A binder for this site on bacterial 2-amino-4-hydroxy-6-hydroxymethyldihydropteridine diphosphokinase, an enzyme of folate synthesis, has to satisfy two kinds of chemistry at once. A target helix offers small nonpolar side chains flanked by charged ones, while a neighbouring loop presents phenylalanines beside a glutamate. The binder must cover the nonpolar surface without leaving the surrounding charges poorly paired.

Target sequence: MHQAILLLGSNIFPAENIPTAIALLQEYCHVLSLSILWETLAVGNPGPNFLNIAVLVETERESEAFKWQIIRPIEDKMGRVRTSNKNAPRTIDIDIIIWDGQVTDSHVWTWAHIALPVSALAPQLVDPATGKSLQDIARELREESRAVPHPEFFGFQ

Starting minibinder, 63 residues: SKEEITEAFLKIMESIFRALVRYTKDYLEKGDEGDLEAFLRVFKLFVRLFEMAIENYKKLLAQ

Structure prediction before any mutation:
Amino acid sequence: MHQAILLLGSNIFPAENIPTAIALLQEYCHVLSLSILWETLAVGNPGPNFLNIAVLVETERESEAFKWQIIRPIEDKMGRVRTSNKNAPRTIDIDIIIWDGQVTDSHVWTWAHIALPVSALAPQLVDPATGKSLQDIARELREESRAVPHPEFFGFQ
Amino acid sequence: SKEEITEAFLKIMESIFRALVRYTKDYLEKGDEGDLEAFLRVFKLFVRLFEMAIENYKKLLAQ
Repeated sequence: MHQAILLLGSNIFPAENIPTAIALLQEYCHVLSLSILWETLAVGNPGPNFLNIAVLVETERESEAFKWQIIRPIEDKMGRVRTSNKNAPRTIDIDIIIWDGQVTDSHVWTWAHIALPVSALAPQLVDPATGKSLQDIARELREESRAVPHPEFFGFQ
Repeated sequence: SKEEITEAFLKIMESIFRALVRYTKDYLEKGDEGDLEAFLRVFKLFVRLFEMAIENYKKLLAQ
């Protein structure tokens, strides 16, 4: 059994698309915990704000198998089911951030839309480059980013 | 205001319910290939999502 912290993101109907993706994850693995939802500004381009949530899952699959057999099919299904418009933005993104306690996406240390939700699930994880905990990093990034927490959504252990 | 908090709560409940209906439709379309045990695990997750939405609504009203 492996544990992974995933980052889910959406900027199209995220209030429906995020729980839809969590349901699909629960079908193929075990959802153990959720952060609250976080709203952040769209990076780089104009567009609606992204909503992000971190999800702790348990799976028998190895990380590459999990990505190609679980994550990709969910993203594809929600793209086809969600929109017939070929110009529509992203209905769902699912990224592996931490696998078996090891960081797989180093942007967790630097980008608020990753750090804030993930820190709820792994607050004591330490960046070896700075010696800072993810909890402390997330607090600093929140001050700078003006990210908006949405505790009315989700958040369970 | 109380009215705004209640309206947001009802929209949250509707969104979670729409996601459950969407998942249920996908399950039913599988017919005999559907895995009832998996469906029930997902349904239990949705019960948790509704419970949290109610708890958060109560916390917001108490402020």

The structures described here are generated by a model, and every effect on binding is computed from them rather than measured. The starting design meets the target with two helices joined by a loop. It is the first lead, and each candidate is made from and compared with the current lead.

## Candidate 1: Asp35 to Asn

Asp35 lies in the binder's connecting loop and has no persistent contact with the target. With Asn there, the design is predicted to bind far worse and is dropped. The model can no longer place it with confidence. Interface contacts do not explain this, although the carboxylate may help organize the loop or the start of the second helix.

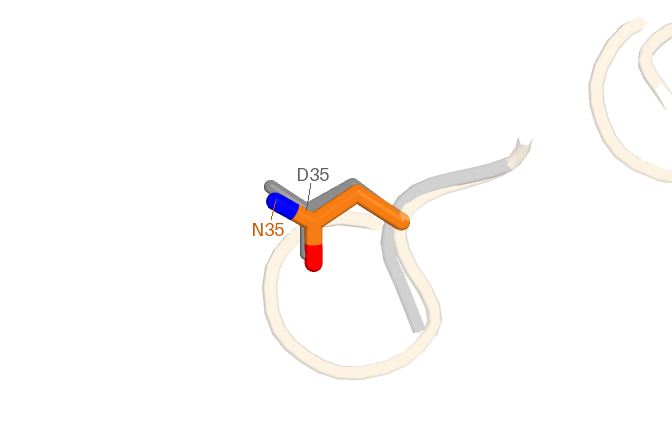
The Asp35 to Asn site, superposed on the lead's pose, with no target residue near enough to draw; close-ups show old side chains in gray, new ones in orange and target residues in blue. In every panel, a dashed line is a polar contact in that particular model; the text counts only contacts that most of the models share.

## Candidate 2: Arg22 to Glu

On the binder's first helix, Arg22 forms a salt bridge with target Glu16, hydrogen-bonds to Asn17 and rests against Thr20, though it also lies near the like charge of target Arg82. Reversing its charge makes the modelled interaction much weaker, and the lead stands. No reliable binding arrangement emerges. Glu probably forfeits the salt bridge and repels Glu16, a cost that any attraction to Arg82 fails to repay.

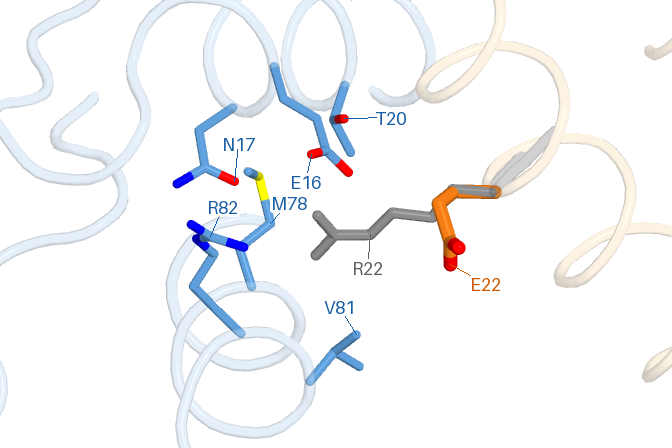
Arg22 to Glu, superposed on the lead's pose, near target Glu16, Asn17, Thr20 and Arg82.

## Candidate 3: Arg41 to Tyr and Arg48 to Val

Both positions are on the binder's second helix, where Arg41 only grazes target Gln26 and Glu27, and Arg48 lies against target Phe156. The double mutant underperforms badly in silico and is discarded, its placement on the target uncertain. Val may be too short to cover Phe156, but neither mutation can be singled out.

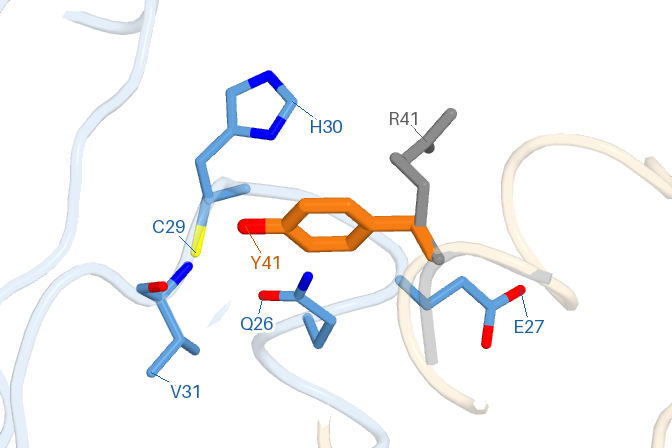
Arg41 to Tyr, superposed on the lead's pose, near target Gln26, Glu27 and His30.

## Candidate 4: Ala19 to Ser

Ala19, on the binder's first helix, sits against target Pro19 and Thr20. The Ser variant is far less likely to bind, by the model, and is not kept. It has no well-defined docking position. Because the change in size is small, polarity is the likelier cause: a hydroxyl pressed against the proline ring may lose its water without finding a hydrogen-bond partner.

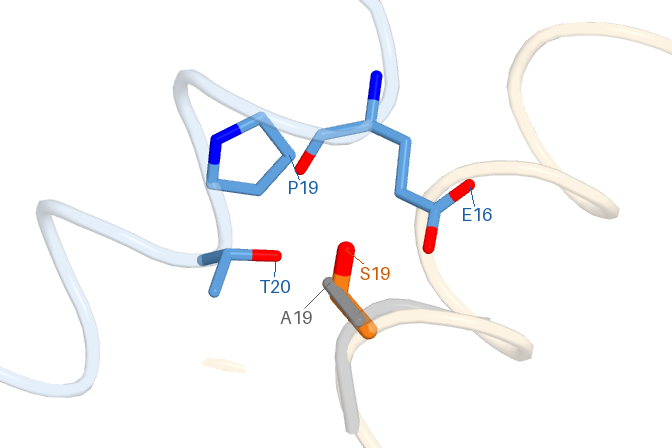
Ala19 to Ser, superposed on the lead's pose, beside target Glu16, Pro19 and Thr20.

## Candidate 5: Asp32 to Pro

Asp32 is a binder loop residue that makes no lasting contact with the target. With Pro in its place the modelled interface improves, and this candidate becomes the current lead. Pro32 also stays clear of the target, while at the far end of the second helix binder Asn56 gains contact with target Pro151. The benefit is presumably indirect, perhaps because proline restricts the loop and steadies the two helices.

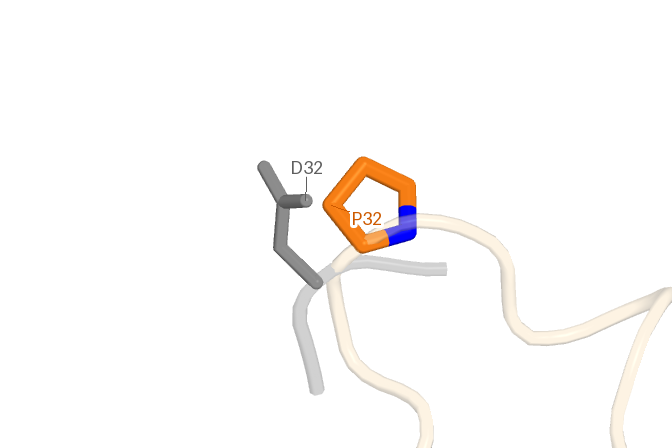
Asp32 to Pro, with no target residue close enough to be drawn.

## Candidate 6: Val42 to Thr and Leu45 to Glu

On the binder's second helix, Val42 contacts target Ala23, Gln26 and Glu27, and Leu45 lies against target Ile22, Gln26 and Phe156. When both are mutated, the modelled interface deteriorates sharply, so the lead is unchanged. The model settles on no credible complex. Both mutations put polar groups into a largely nonpolar contact, and burying a carboxylate near Ile22 and Phe156 looks particularly costly, but their effects are not separated.

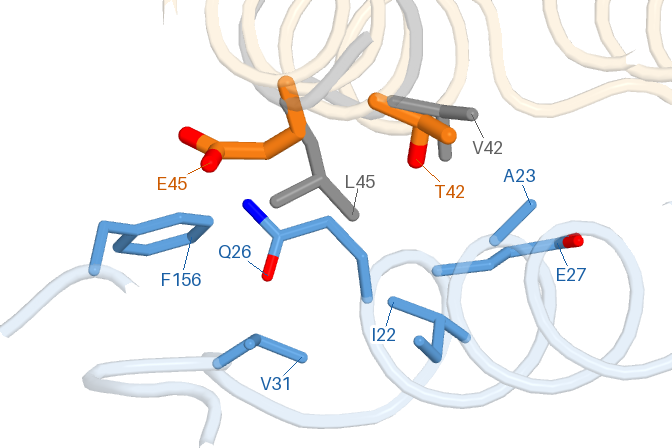
Val42 to Thr and Leu45 to Glu, superposed on the lead's pose, facing target Ile22, Ala23, Gln26, Glu27 and Phe156.

## Candidate 7: Arg18 to Gln and Arg48 to Tyr

Binder Arg18, on the first helix, leans against target Glu16, and Arg48, on the second, covers target Phe156. This pair of mutations is predicted to bind much worse and is set aside, with no dependable geometry to inspect. Removing positive charge beside Glu16 may hurt, as may replacing a flexible chain with a rigid ring beside Phe156. As in candidate 3, Arg48 changes with a partner, so its own importance remains unresolved.

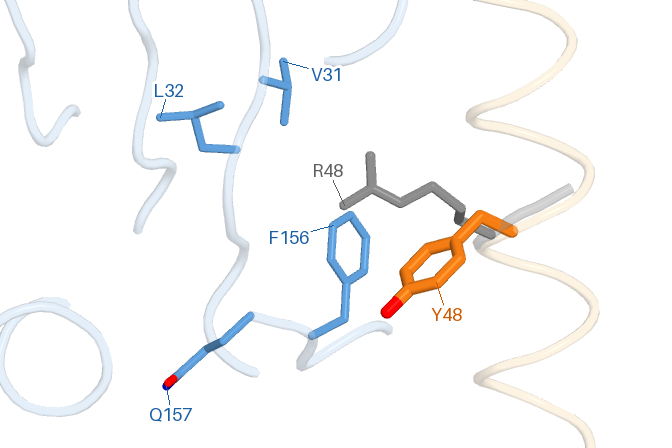
Arg48 to Tyr, superposed on the lead's pose, near target Val31, Leu32, Phe156 and Gln157.

## Candidate 8: Asp26 to Glu

Asp26, on the binder's first helix, forms a salt bridge with target Lys77. Lengthening it to Glu weakens the modelled interaction, and Asp is retained. The salt bridge survives, but distant binder Asn56 loses its contact with target Pro151 and its hydrogen bond to the Phe154 backbone. The extra methylene may shift the binder enough to loosen the other end of the interface.

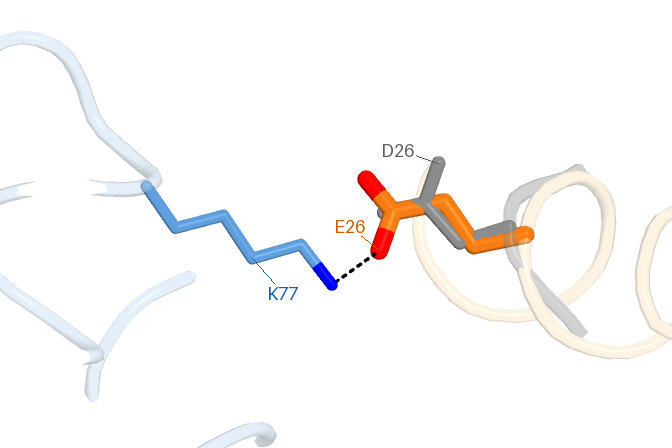
Asp26 to Glu beside target Lys77.

## Candidate 9: Ile12 to Val

Ile12, on the binder's first helix, meets Glu152 and Phe153 of the target loop. The Val variant outperforms the lead in silico and replaces it, carrying Pro32 along. Val12 keeps the same partners, so the smaller branched side chain may simply fit more easily. The contact between binder Asn56 and target Pro151 disappears, which suggests that it is dispensable and does not by itself explain candidates 5 and 8.

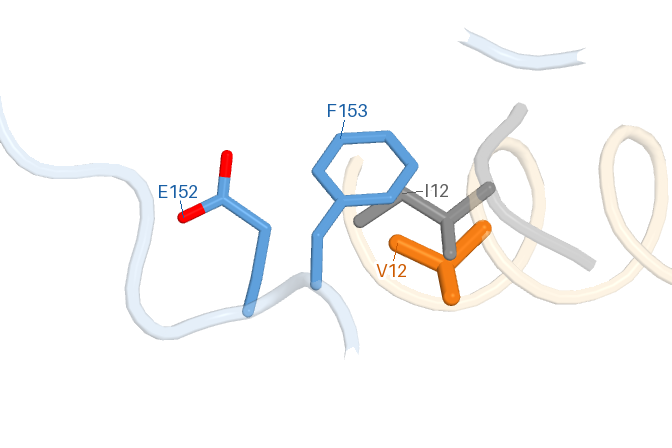
Ile12 to Val against target Glu152 and Phe153.

## Candidate 10: Lys30 to Arg

Lys30, at the end of the binder's first helix, makes a salt bridge with target Glu27. With Arg, predicted binding is essentially unchanged, and the lead stays in place. Arg30 preserves the bridge but lies close to the positive charge of target Lys77, and binder Ala8 picks up a contact with target Glu152. The two cations appear to serve about equally here, with any gain perhaps offset by repulsion.

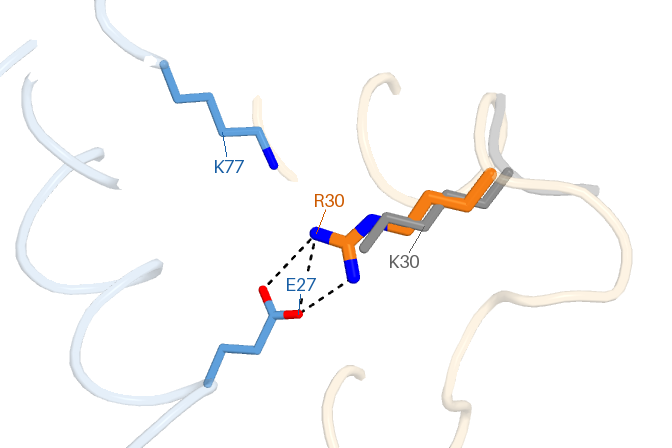
Lys30 to Arg near target Glu27 and Lys77.

## Candidate 11: Ala8 to Lys

In the current lead, Ala8 sits early in the binder's first helix without a consistent target contact. Mutation to Lys leaves the design much less likely to bind, by the model, and it is not adopted. The position of the binder becomes uncertain. The contacts offer no explanation, particularly since the nearby target Glu152 would seem to suit a positive charge.

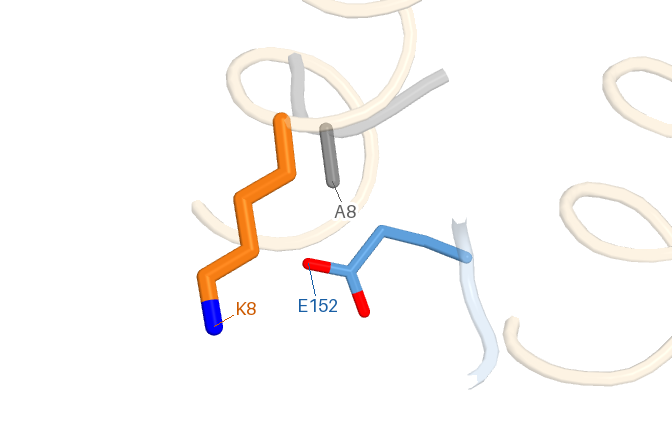
Ala8 to Lys near target Glu152.

## Candidate 12: Phe46 to Val

Phe46 extends from the binder's second helix onto target Ala23. With Val, the modelled interaction becomes far weaker, and Phe stays. The model finds no convincing way to dock the variant. A target residue as small as alanine leaves room that a large side chain can fill, so Val probably opens a gap, and it may also loosen the binder's own core.

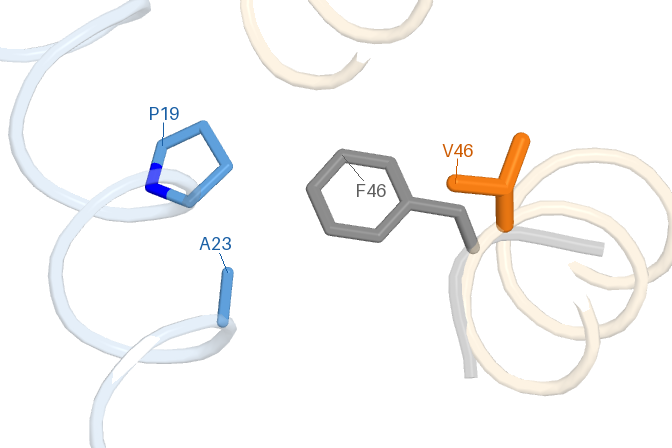
Phe46 to Val, superposed on the lead's pose, opposite target Pro19 and Ala23.

## Candidate 13: Lys30 to Phe

Binder Lys30, still paired with target Glu27 in the current lead, is here replaced by an aromatic residue. Binding is predicted to be far worse, and the mutation is rejected. Phe30 loses the salt bridge and forms no stable target contact in exchange. Since Arg is tolerated, the position appears to need a positive charge that can reach Glu27.

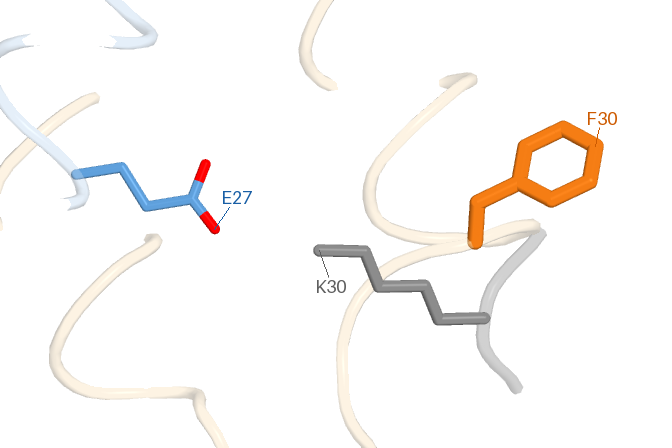
Lys30 to Phe near target Glu27.

## Candidate 14: Ala19 to Val

Binder Ala19, which lies against target Pro19 and Thr20, now receives a larger nonpolar side chain. The candidate performs about as well as the lead in silico and does not displace it.

Val19 keeps those contacts and also reaches target Glu16, while binder Arg41 gains contact and a backbone hydrogen bond with target Gln26. In return, binder Arg18 leaves Glu16, and Arg22 trades its hydrogen bond to Asn17 and its packing against Thr20 for a hydrogen bond to Thr20. These changes seem to cancel. Taken with the Ser variant, this suggests that position 19 tolerates modest bulk better than polarity.

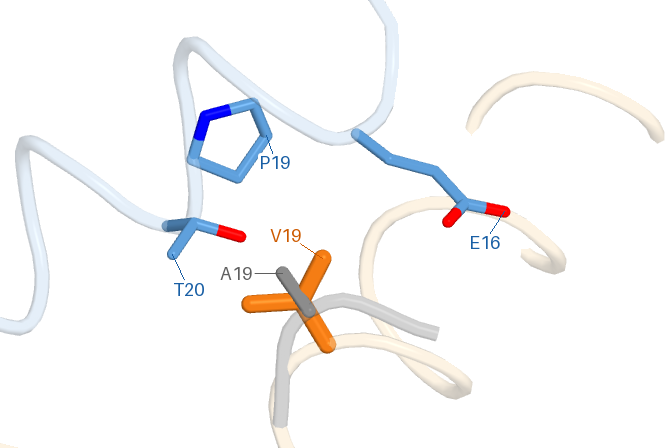
Ala19 to Val beside target Glu16, Pro19 and Thr20.

## Candidate 15: Ala8 to Lys and Lys30 to Arg

This candidate combines mutations at opposite ends of the binder's first helix, where Ala8 has no regular target partner and Lys30 pairs with target Glu27. Together they strengthen the modelled interaction, and both enter the new lead.

Lys8 lies against target Glu152, though without a salt bridge, and Arg30 bridges to Glu27 while remaining near Lys77. On the same background, Arg30 alone is neutral and Lys8 alone is strongly unfavorable, so the gain belongs to the pair. Arg30 might hold the helix in a position that accommodates Lys8, but the contacts do not establish this.

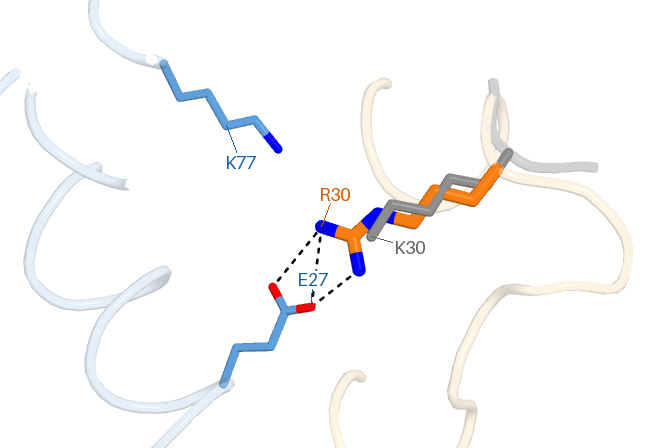
Lys30 to Arg, one mutation of the pair, near target Glu27 and Lys77.

## Candidate 16: Ser15 to Val

Ser15, on the binder's first helix, touches target Ala15. The Val variant underperforms the current lead in silico and is not carried forward. Val15 keeps that contact and adds one with target Phe153, but neighbouring binder Ile16 loses target Phe154. The branched side chain may prop the helix away from the aromatic loop, giving up a more useful contact than it gains.

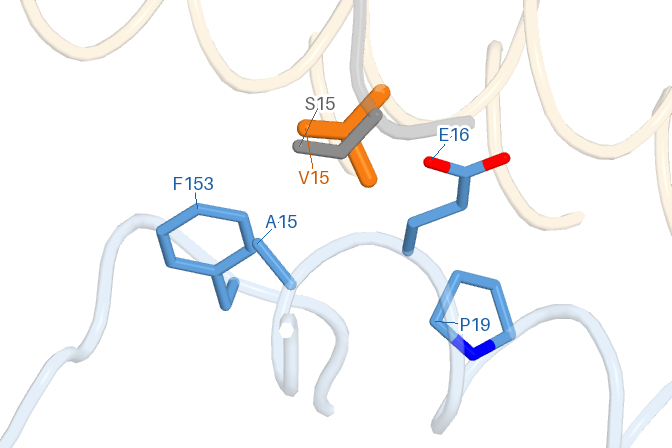
Ser15 to Val among target Ala15, Glu16, Pro19 and Phe153.

## What the predictions favor

The best design is candidate 15, which carries Ala8 to Lys, Ile12 to Val, Lys30 to Arg and Asp32 to Pro. It is predicted to bind far better than the starting design, and the model is confident in its interface.

Final sequence: SKEEITEKFLKVMESIFRALVRYTKDYLERGPEGDLEAFLRVFKLFVRLFEMAIENYKKLLAQ

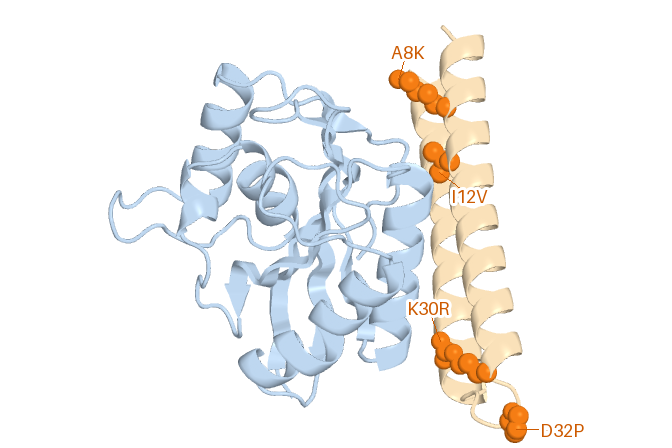
The final complex, with the target in pale blue, the binder in pale orange and side chains that differ from the start as orange spheres.

Against the target helix, the predictions favor a nonpolar centre. Binder position 19 takes Ala or Val opposite target Pro19, position 46 needs the bulk of Phe over Ala23, and Val42 and Leu45 cover the surface around Ile22, Ala23 and Gln26. Binder Tyr23, never varied, lies over Ala23 and Leu24 and hydrogen-bonds to Glu27. At the edges, the target's glutamates favor positive partners: Arg22 for Glu16, and Lys or Arg at position 30 for Glu27, with Arg needed when position 8 is Lys.

Along the target's aromatic loop, fit appears to matter more than added bulk. Val is preferred to Ile at binder position 12, and Ser to Val at position 15. Binder Ile16, Arg48, Leu49 and Met52 cover target Phe154 and Phe156, Asn56 hydrogen-bonds to the loop backbone, and Lys8 and Leu60 lie against Glu152. Most of these positions are not tested individually.

The predictions argue against adding polar groups to the nonpolar centre, shrinking Phe46, losing the positive charge at 22 or 30, or lengthening Asp26. The binder's own loop also counts despite standing clear of the target, and the model favors Pro at 32 and Asp at 35.